# Nanobody design against a Thermotogales rRNA pseudouridine synthase

Target, rRNA pseudouridine synthase from Thermotogales (possibly a single domain): MRLDKFLSDVTGRSRRESREIIRSGRLRVNGIIVKLPSYSVSTEDDISLDGRKLIWRKFTYIKMFKPAGYVSSKREKNLPTIYDLLDHPLKWKLSIAGRLDRDVEGLVILTNDGDLIHKIISPKHRIMKVYDVWMEDELPAESLKMMKRGFKLKDGYTILPVEILELEEKKVRIGLFEGKYHLIKRIFHSLNVRISKIRRIAIGNLKLDEWMKPGDWLEMDELEELIR

Starting nanobody, numbered sequentially rather than by an antibody scheme: QVQLQESGGGLVQPGGSLRLSCAASGSLFDLAFVGWYRQDPGKGRELVALIDANGRLVYAGSVKGRFTISRDNAKNTVYLEMSSLKPEDTAVYYCNAHQANFYGPSKEFWGQGTQVTVSS

Predicted complex (target, then binder):
């Protein structure tokens, strides 16, 4: 591939900006300064910009702990977004897989891998999403039974059985295969159970790391085997 | 009920500084966000700066490095220190607070706004 395309793909800069950077002598290929934008390179070449090694990847995968109050949107002038938290050269080329409501916190994925986004979002792939839900009071035994069986919500929607993974005095961990609008809020409203916090902690086998705090993010290598 | 009152707006020359204050009549600790928005005539409000529930600071790109948001919990007050002011910063500045609500619509609290004018 051309060196200008390589630099554009890795840094998120335009091809024009990439050519200007190359012509200025800031790129080394296998230890040699290269000023030719059309110079042919491969992913096996040792390429650096200002002494920093560049690694080409077809796809970028970001795991983020979305804080409550941020919208899952690429650009918003009148609301804070998860993109305001991301300091990554390719951030504007990434899309959100598994949006969370503004006041729901937890695991989101940002990527340019459209097939992965489709797998996460599409209900036919049945990727479980795991949530912690904090309640103001103990979950009544009858409410727990209704969740395990599935039931008709106050709005008329009938939910599938909810996987109950852990139960504490004022916190329940649940697994859902559905991504319907405000579904967790609608479930607990229909049970007349007051909740104070919702956190998505996993998408399939991909989990928030124990060290992560709201607002933290990291770049991962490959996700597809982890989301099952 | 939380009520917000802004102060500190006014007329300033380019390159000047202002400090905006937003006093809250109720406790701020139940609020997910507190921050500042601004509105040009004929346009929607846009985010300027905020402090989230975890103390993280967020700034609009156009003000980063020139504006500083801070919070004094003892006084229930949020500040916006504005420096190196430009004519483009001319707007009505609004204090905002956001409170999550899982029983109904989330609550937004807005001040009345304070005018900042940066004259050429």
């Amino acid at each position: 591939m051309r060196l200008d395309k390589f630099l554009s793909d890795v840094t998120g800069r335009s091809r024009r900006e990439s050519r200007e950077i190359i012509r200025s002598g800031r790129l080394r290929v296998n230890g040699i300064i290269v000023k030719l934008p059309s110079y042919s390179v491969s992913t096996e070449d040792d390429i650096s910009l200002d002494g920093r090694k560049l690694i080409w990847r077809k796809f970028t995968y970001i795991k983020m702990f979305k804080p409550a109050g941020y919208v899952s949107s690429k650009r918003e002038k009148n609301l804070p977004t998860i993109y305001d938290l991301l300091d990554h050269p390719l951030k504007w080329k990434l899309s959100i897989a598994g949006r969370l409501d503004r006041d729901v916190e937890g695991l989101v994925i940002l990527t340019n891998d459209g097939d992965l986004i489709h797998k996460i979002i599409s209900p036919k792939h049945r990727i479980m999403k795991v949530y912690d839900v904090w309640m103001e009071d103990e979950l009544p035994a009858e409410s727990l039974k209704m969740m395990k069986r599935g039931f008709k919500l106050k709005d008329g929607y009938t939910i599938l059985p909810v996987e109950i993974l852990e139960l504490e005095e004022k916190k329940v961990r649940i697994g859902l295969f559905e991504g319907k609008y405000h579904l967790i809020k609608r479930i607990f409203h229909s049970l007349n159970v007051r909740i104070s916090k919702i956190r998505r902690i996993a998408i399939g086998n991909l989990k928030l790391d124990e060290w992560m705090k709201p607002g933290d993010w990291l770049e991962m290598d490959e996700l597809e085997e982890l989301i099952r | 009920q939380v009520q917000l009152q802004e102060s500190g707006g006014g007329l300033v020359q380019p390159g000047g500084s202002l400090r905006l204050s937003c006093a809250a009549s109720g406790s701020l600790f139940d609020l997910a966000f507190v921050g500042w928005y601004r509105q040009d005539p004929g346009k929607g409000r846009e985010l300027v700066a905020l402090i989230d529930a975890n103390g993280r600071l967020v700034y609009a790109g156009s003000v980063k490095g020139r504006f500083t948001i801070s919070r004094d919990n003892a006084k229930n007050t949020v500040y916006l220190e504005m420096s190196s002011l430009k004519p483009e910063d001319t707007a009505v500045y609004y204090c905002n607070a956001h409170q999550a609500n899982f029983y109904g619509p989330s609550k937004e609290f807005w001040g009345q706004g304070t005018q900042v004018t940066v004259s050429s």

All structures and binding effects here were computed, and none were measured.

## 1. Serine 106 to glycine

The binder's Ser106, in CDR3, hydrogen-bonded to target Asp103. Changing it to glycine shifted predicted binding unfavorably, so the starting design remained the current lead. Gly106 made no steady contact. Binder His98 also lost Asp103, and binder Glu108 lost its salt bridge to target Arg102, suggesting that the serine helped organize this polar patch.

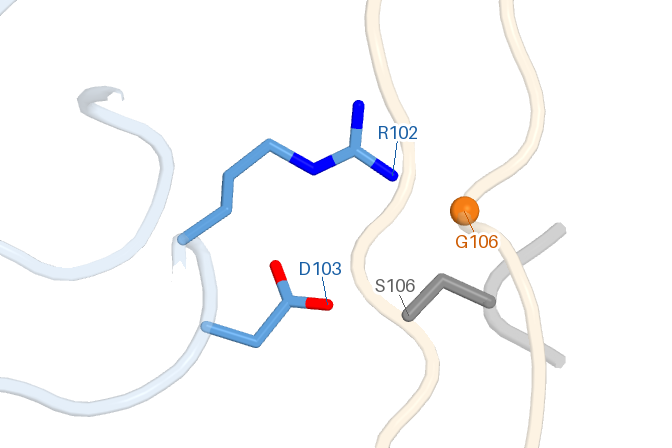
Serine 106 to glycine near target Arg102 and Asp103, with the old side chain gray, the new one orange and target residues blue. The close-ups each come from a single predicted structure, whose polar contacts are dashed; a bond that most other predictions lack is treated as absent in the text.

## 2. Asparagine 54 to aspartate, glycine 104 to histidine

In the binder, CDR2 Asn54 rested against target Pro214, while CDR3 Gly104 had no stable contact. If tested, this variant was expected to finish far behind the current lead. It had no reliably modelled pose, so neither the added charge nor the lost glycine flexibility could be singled out.

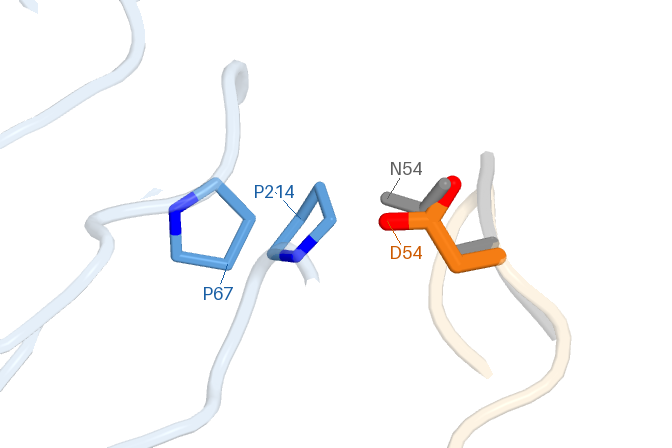
Asparagine 54 to aspartate, with target Pro67 and Pro214.

## 3. Leucine 50 to valine, glycine 104 to tyrosine

The binder's CDR2 Leu50 lay against target Pro80, and its Gly104 made no lasting contact. The short prediction for this pair was much worse binding. No dependable pose emerged. Valine may have been too short, but both variants replacing Gly104 fared badly, hinting that the loop needed glycine there.

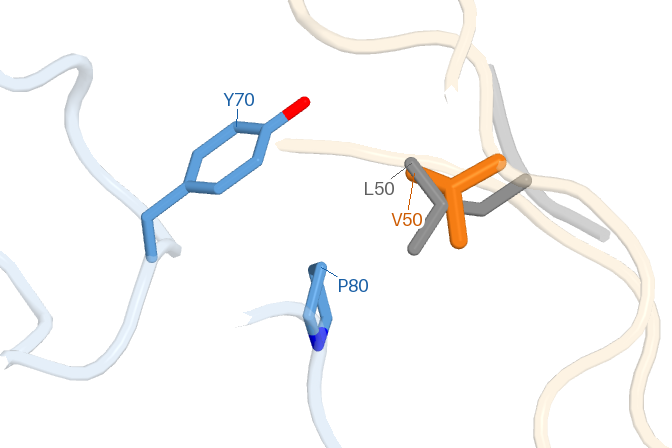
Leucine 50 to valine, with target Tyr70 and Pro80.

## 4. Aspartate 52 to arginine

The binder's Asp52, in CDR2, touched and hydrogen-bonded to target Tyr70. Edited to arginine, the nanobody was predicted to bind far less strongly. Its placement was uncertain, but a long, positive side chain probably could not replace a short hydrogen-bond acceptor beside that tyrosine.

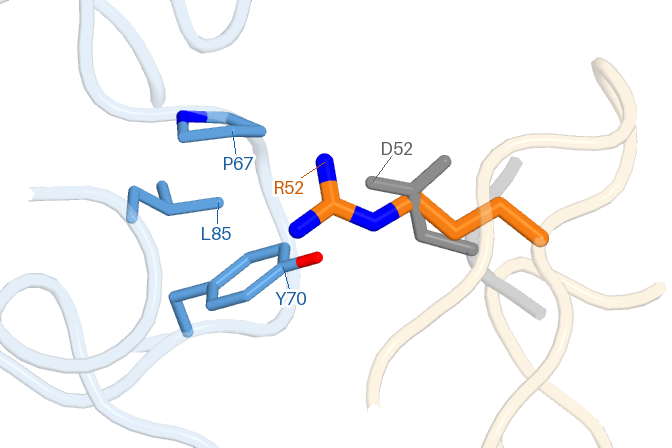
Aspartate 52 to arginine, laid onto the earlier pose, with target Pro67, Tyr70 and Leu85.

## 5. Serine 106 to lysine

This edit replaced the binder serine that hydrogen-bonded to target Asp103. Applied to the current lead, it was predicted to be highly detrimental. No trustworthy pose was found. Although lysine can pair with aspartate, it may have been too long here, or repelled by target Arg102.

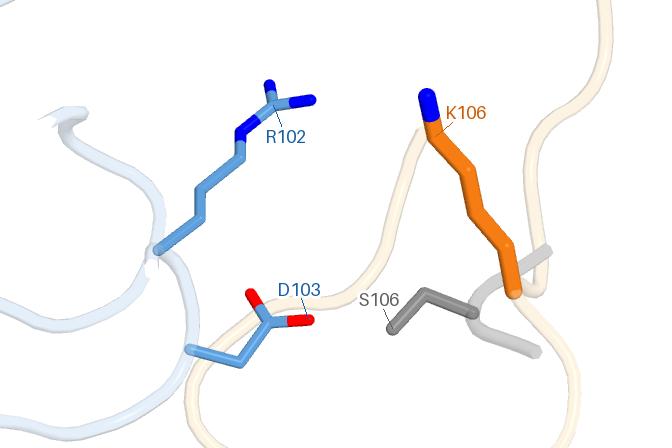
Serine 106 to lysine, laid onto the earlier pose, with target Arg102 and Asp103.

## 6. Histidine 98 to tyrosine

The binder's His98, in CDR3, contacted and hydrogen-bonded to target Arg102 and Asp103. The tyrosine mutant was expected to bind more avidly and became the current lead. Tyr98 still touched both residues, kept the bond to Asp103 and reached target Gly69. The larger ring probably filled the site better, outweighing losses that included binder Glu108's salt bridge.

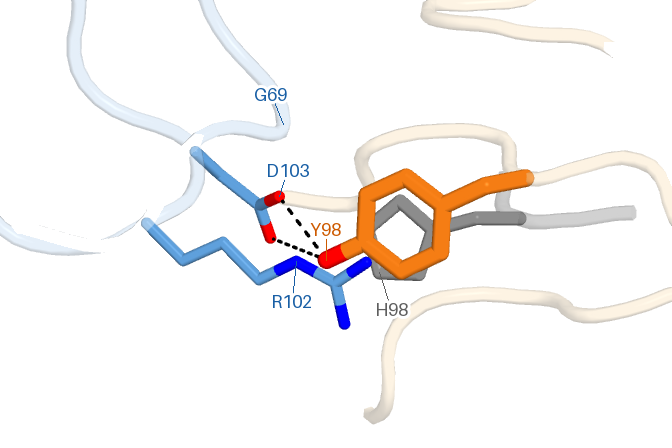
Histidine 98 to tyrosine, with target Gly69, Arg102 and Asp103.

## 7. Valine 58 to leucine, tyrosine 98 to leucine

The binder's CDR2 Val58 sat against target Tyr70 and Asp84, and its Tyr98 spanned target Gly69, Arg102 and Asp103. Together, the edits moved predicted binding in an unfavorable direction. Leu58 traded Asp84 for target Pro80, while Leu98 retained only Arg102. Losing the broad ring was a plausible cause, though the edits were not separated.

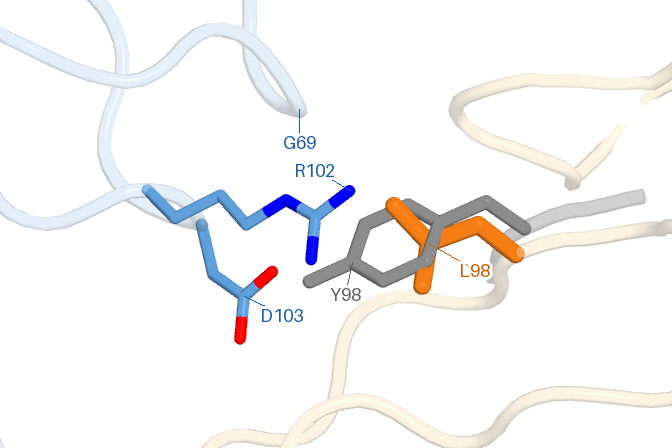
Tyrosine 98 to leucine, with target Gly69, Arg102 and Asp103.

## 8. Aspartate 52 to glutamate, tyrosine 103 to leucine

Binder Asp52 was hydrogen-bonded to target Tyr70, and binder Tyr103, in CDR3, leaned on target Arg194. In a test, this variant was expected to trail the current lead by a wide margin. It could not be placed with confidence. Glutamate kept the charge but may have overshot Tyr70, and the leucine could also have contributed.

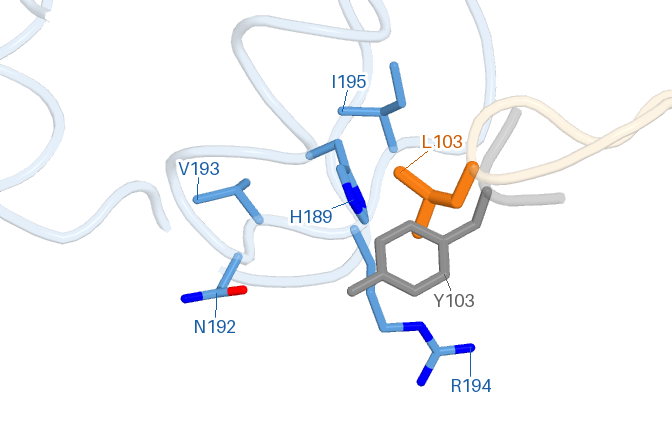
Tyrosine 103 to leucine, with target His189, Arg194 and Ile195.

## 9. Leucine 31 to phenylalanine, tyrosine 103 to methionine

The binder's CDR1 Leu31 had no steady contact, and its Tyr103 touched target Arg194. In brief, the prediction was better binding, and both edits entered the current lead. Phe31 also stayed off the target, while Met103 reached target Ile195 as well as Arg194. Binder framework residue Leu47 gained contacts with target Asn78 and Leu79. Flexible methionine may have fitted better, but an indirect effect of Phe31 remained possible.

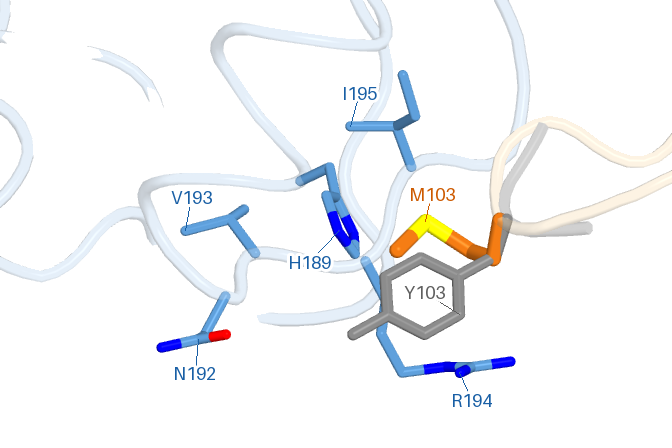
Tyrosine 103 to methionine, with target His189, Arg194 and Ile195.

## 10. Phenylalanine 33 to leucine, methionine 103 to glutamine, serine 106 to glycine

The binder's CDR1 Phe33 covered target Gly69, Tyr70 and Pro80. Its Met103 touched target Arg194 and Ile195, and its Ser106 bonded to target Asp103. With all three edits, the nanobody was predicted to bind more strongly and became the current lead.

Leu33 kept the same partners, Gln103 stayed on Arg194 and hydrogen-bonded to the Ile195 backbone, and Gly106 only grazed Asp103. The backbone of binder Asn101 gained hydrogen bonds to target Asp103 and Lys185. These may have offset the missing serine, whose removal alone had been unfavorable, but no single edit could be credited.

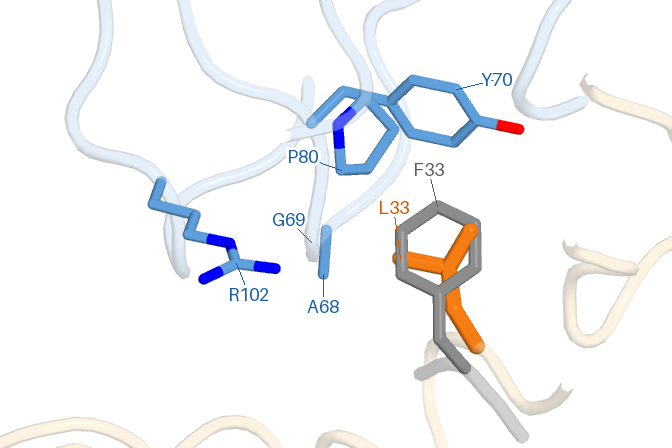
Phenylalanine 33 to leucine, with target Gly69, Tyr70 and Pro80.

## 11. Tyrosine 98 to phenylalanine

Binder Tyr98 touched target Gly69, Arg102 and Asp103, hydrogen-bonding to the last. Removing its hydroxyl was predicted to be roughly neutral for binding, and the current lead kept tyrosine. Phe98 lost Asp103 but held the other two, and binder Glu108 regained its salt bridge to Arg102. The ring therefore seemed to matter more than the hydroxyl.

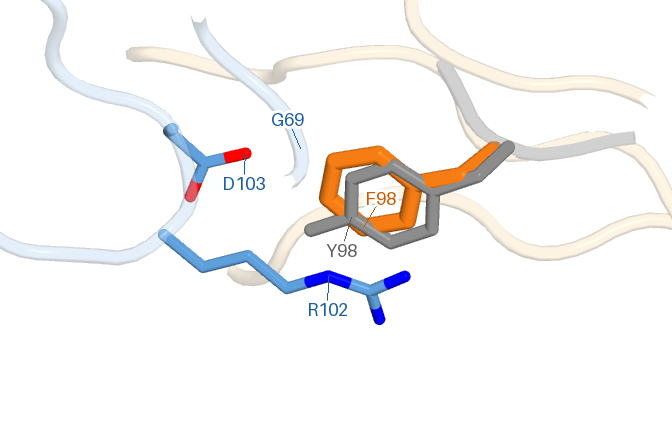
Tyrosine 98 to phenylalanine, with target Gly69, Arg102 and Asp103.

## 12. Arginine 56 to leucine, alanine 100 to histidine

The binder's CDR2 Arg56 lay along target Leu85 and Gly215, hydrogen-bonded to the Pro214 backbone and formed a salt bridge with Asp216. Its CDR3 Ala100 touched target Asp103. The double mutant was expected to bind far less avidly than the current lead. Leu56 merely brushed the surface, and binder Leu47 lost its contacts. His100 added a bond to Asp103 and reached target Ala68, so losing arginine's polar anchoring seemed the likelier cause.

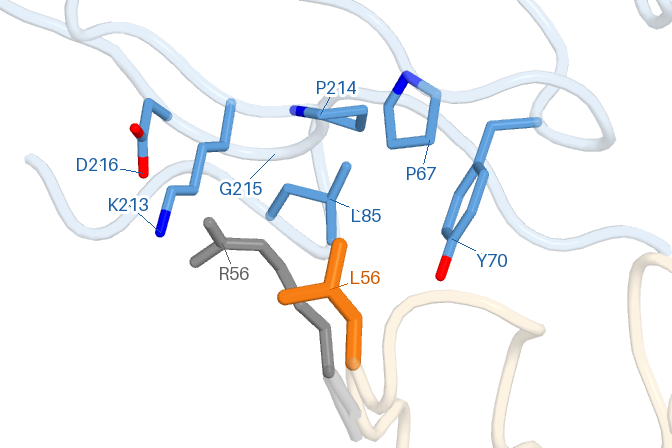
Arginine 56 to leucine, with target Leu85, Pro214, Gly215 and Asp216.

## 13. Tyrosine 98 to glutamate, alanine 100 to arginine, phenylalanine 102 to methionine

Binder Tyr98 spanned target Gly69, Arg102 and Asp103, and binder Ala100 touched Asp103. The binder's Phe102, also in CDR3, nestled against target Asp103, Lys185 and the strand region from Ile195 to Ile198. These edits shifted predicted binding sharply for the worse. Glu98 kept only a salt bridge to Arg102, Arg100 found no stable partner, and Met102 lost target Lys197. Complementary charges apparently could not make up for lost packing, though each edit's share was unclear.

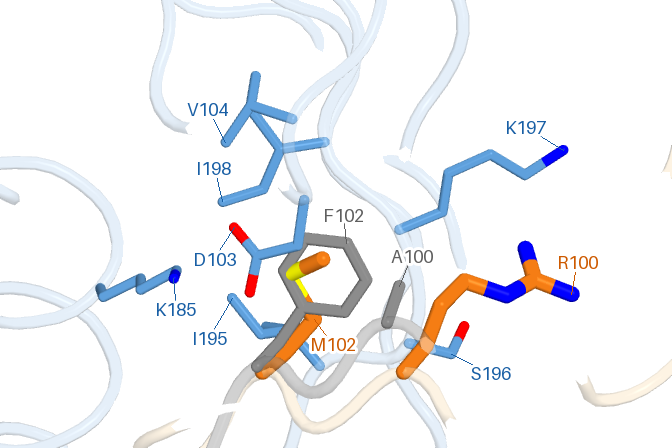
Phenylalanine 102 to methionine and alanine 100 to arginine, with target Asp103, Lys185 and Ile195 through Ile198.

## 14. Leucine 33 to glycine, aspartate 52 to leucine

Binder Leu33 covered target Gly69, Tyr70 and Pro80, while binder Asp52 hydrogen-bonded to Tyr70. If tested, this variant was expected to fall well short of the current lead. Gly33 made no steady contact, and Leu52 touched target Pro67 and Tyr70 without the hydrogen bond. Framework bonds to target Asn78 also disappeared. An emptied packing site and a missing polar anchor probably both contributed.

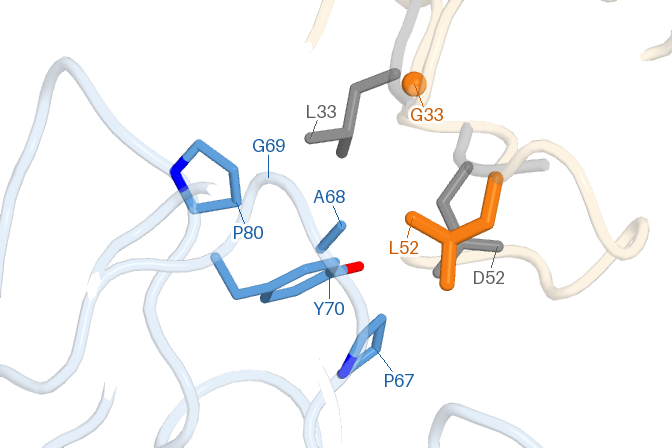
Aspartate 52 to leucine and leucine 33 to glycine, with target Pro67, Gly69, Tyr70 and Pro80.

## Final design

Variant 10 was the overall best, with a confidently modelled interface and far better predicted binding than the start. It differed by Phe31, Leu33, Tyr98, Gln103 and Gly106.

Final nanobody: QVQLQESGGGLVQPGGSLRLSCAASGSLFDFALVGWYRQDPGKGRELVALIDANGRLVYAGSVKGRFTISRDNAKNTVYLEMSSLKPEDTAVYYCNAYQANFQGPGKEFWGQGTQVTVSS

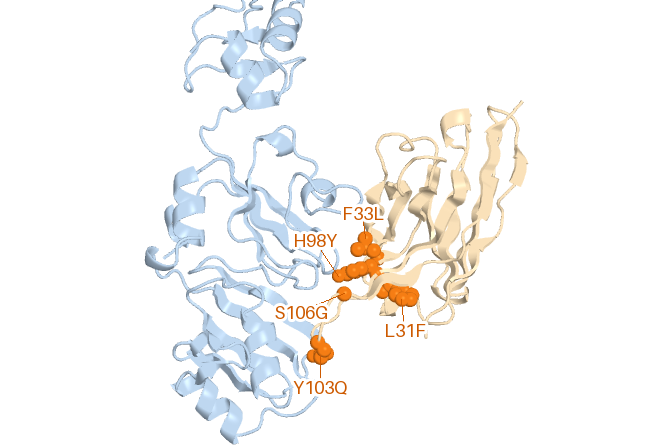
The final complex, with the target pale blue, the binder pale orange and side chains differing from the start as orange spheres.

## What the predictions favored

Around target Gly69, Tyr70 and Pro80, the predictions favored hydrophobic cover from binder Leu33, Leu50 and Val58, with the short Asp52 bonding to Tyr70. Binder Arg56 supplied reach and positive charge toward target Asp216, while framework Tyr37, Arg45 and Leu47 held target Asn78.

In the binder's CDR3, they favored an aromatic ring at 98 against target Gly69 and Arg102, a small Ala100, and Phe102 along target Ile195 to Ile198. Position 103 suited flexible, unbranched methionine or glutamine beside target Arg194. Glycine at 106 was favored only alongside other edits.

The clearest edits to avoid, each unfavorable alone, were arginine at binder position 52 and lysine at 106. Other replacements of Asp52, replacing Gly104 or Arg56, and stripping the side chain at 33 or the ring at 98 also accompanied weaker predicted binding, though only in combined edits.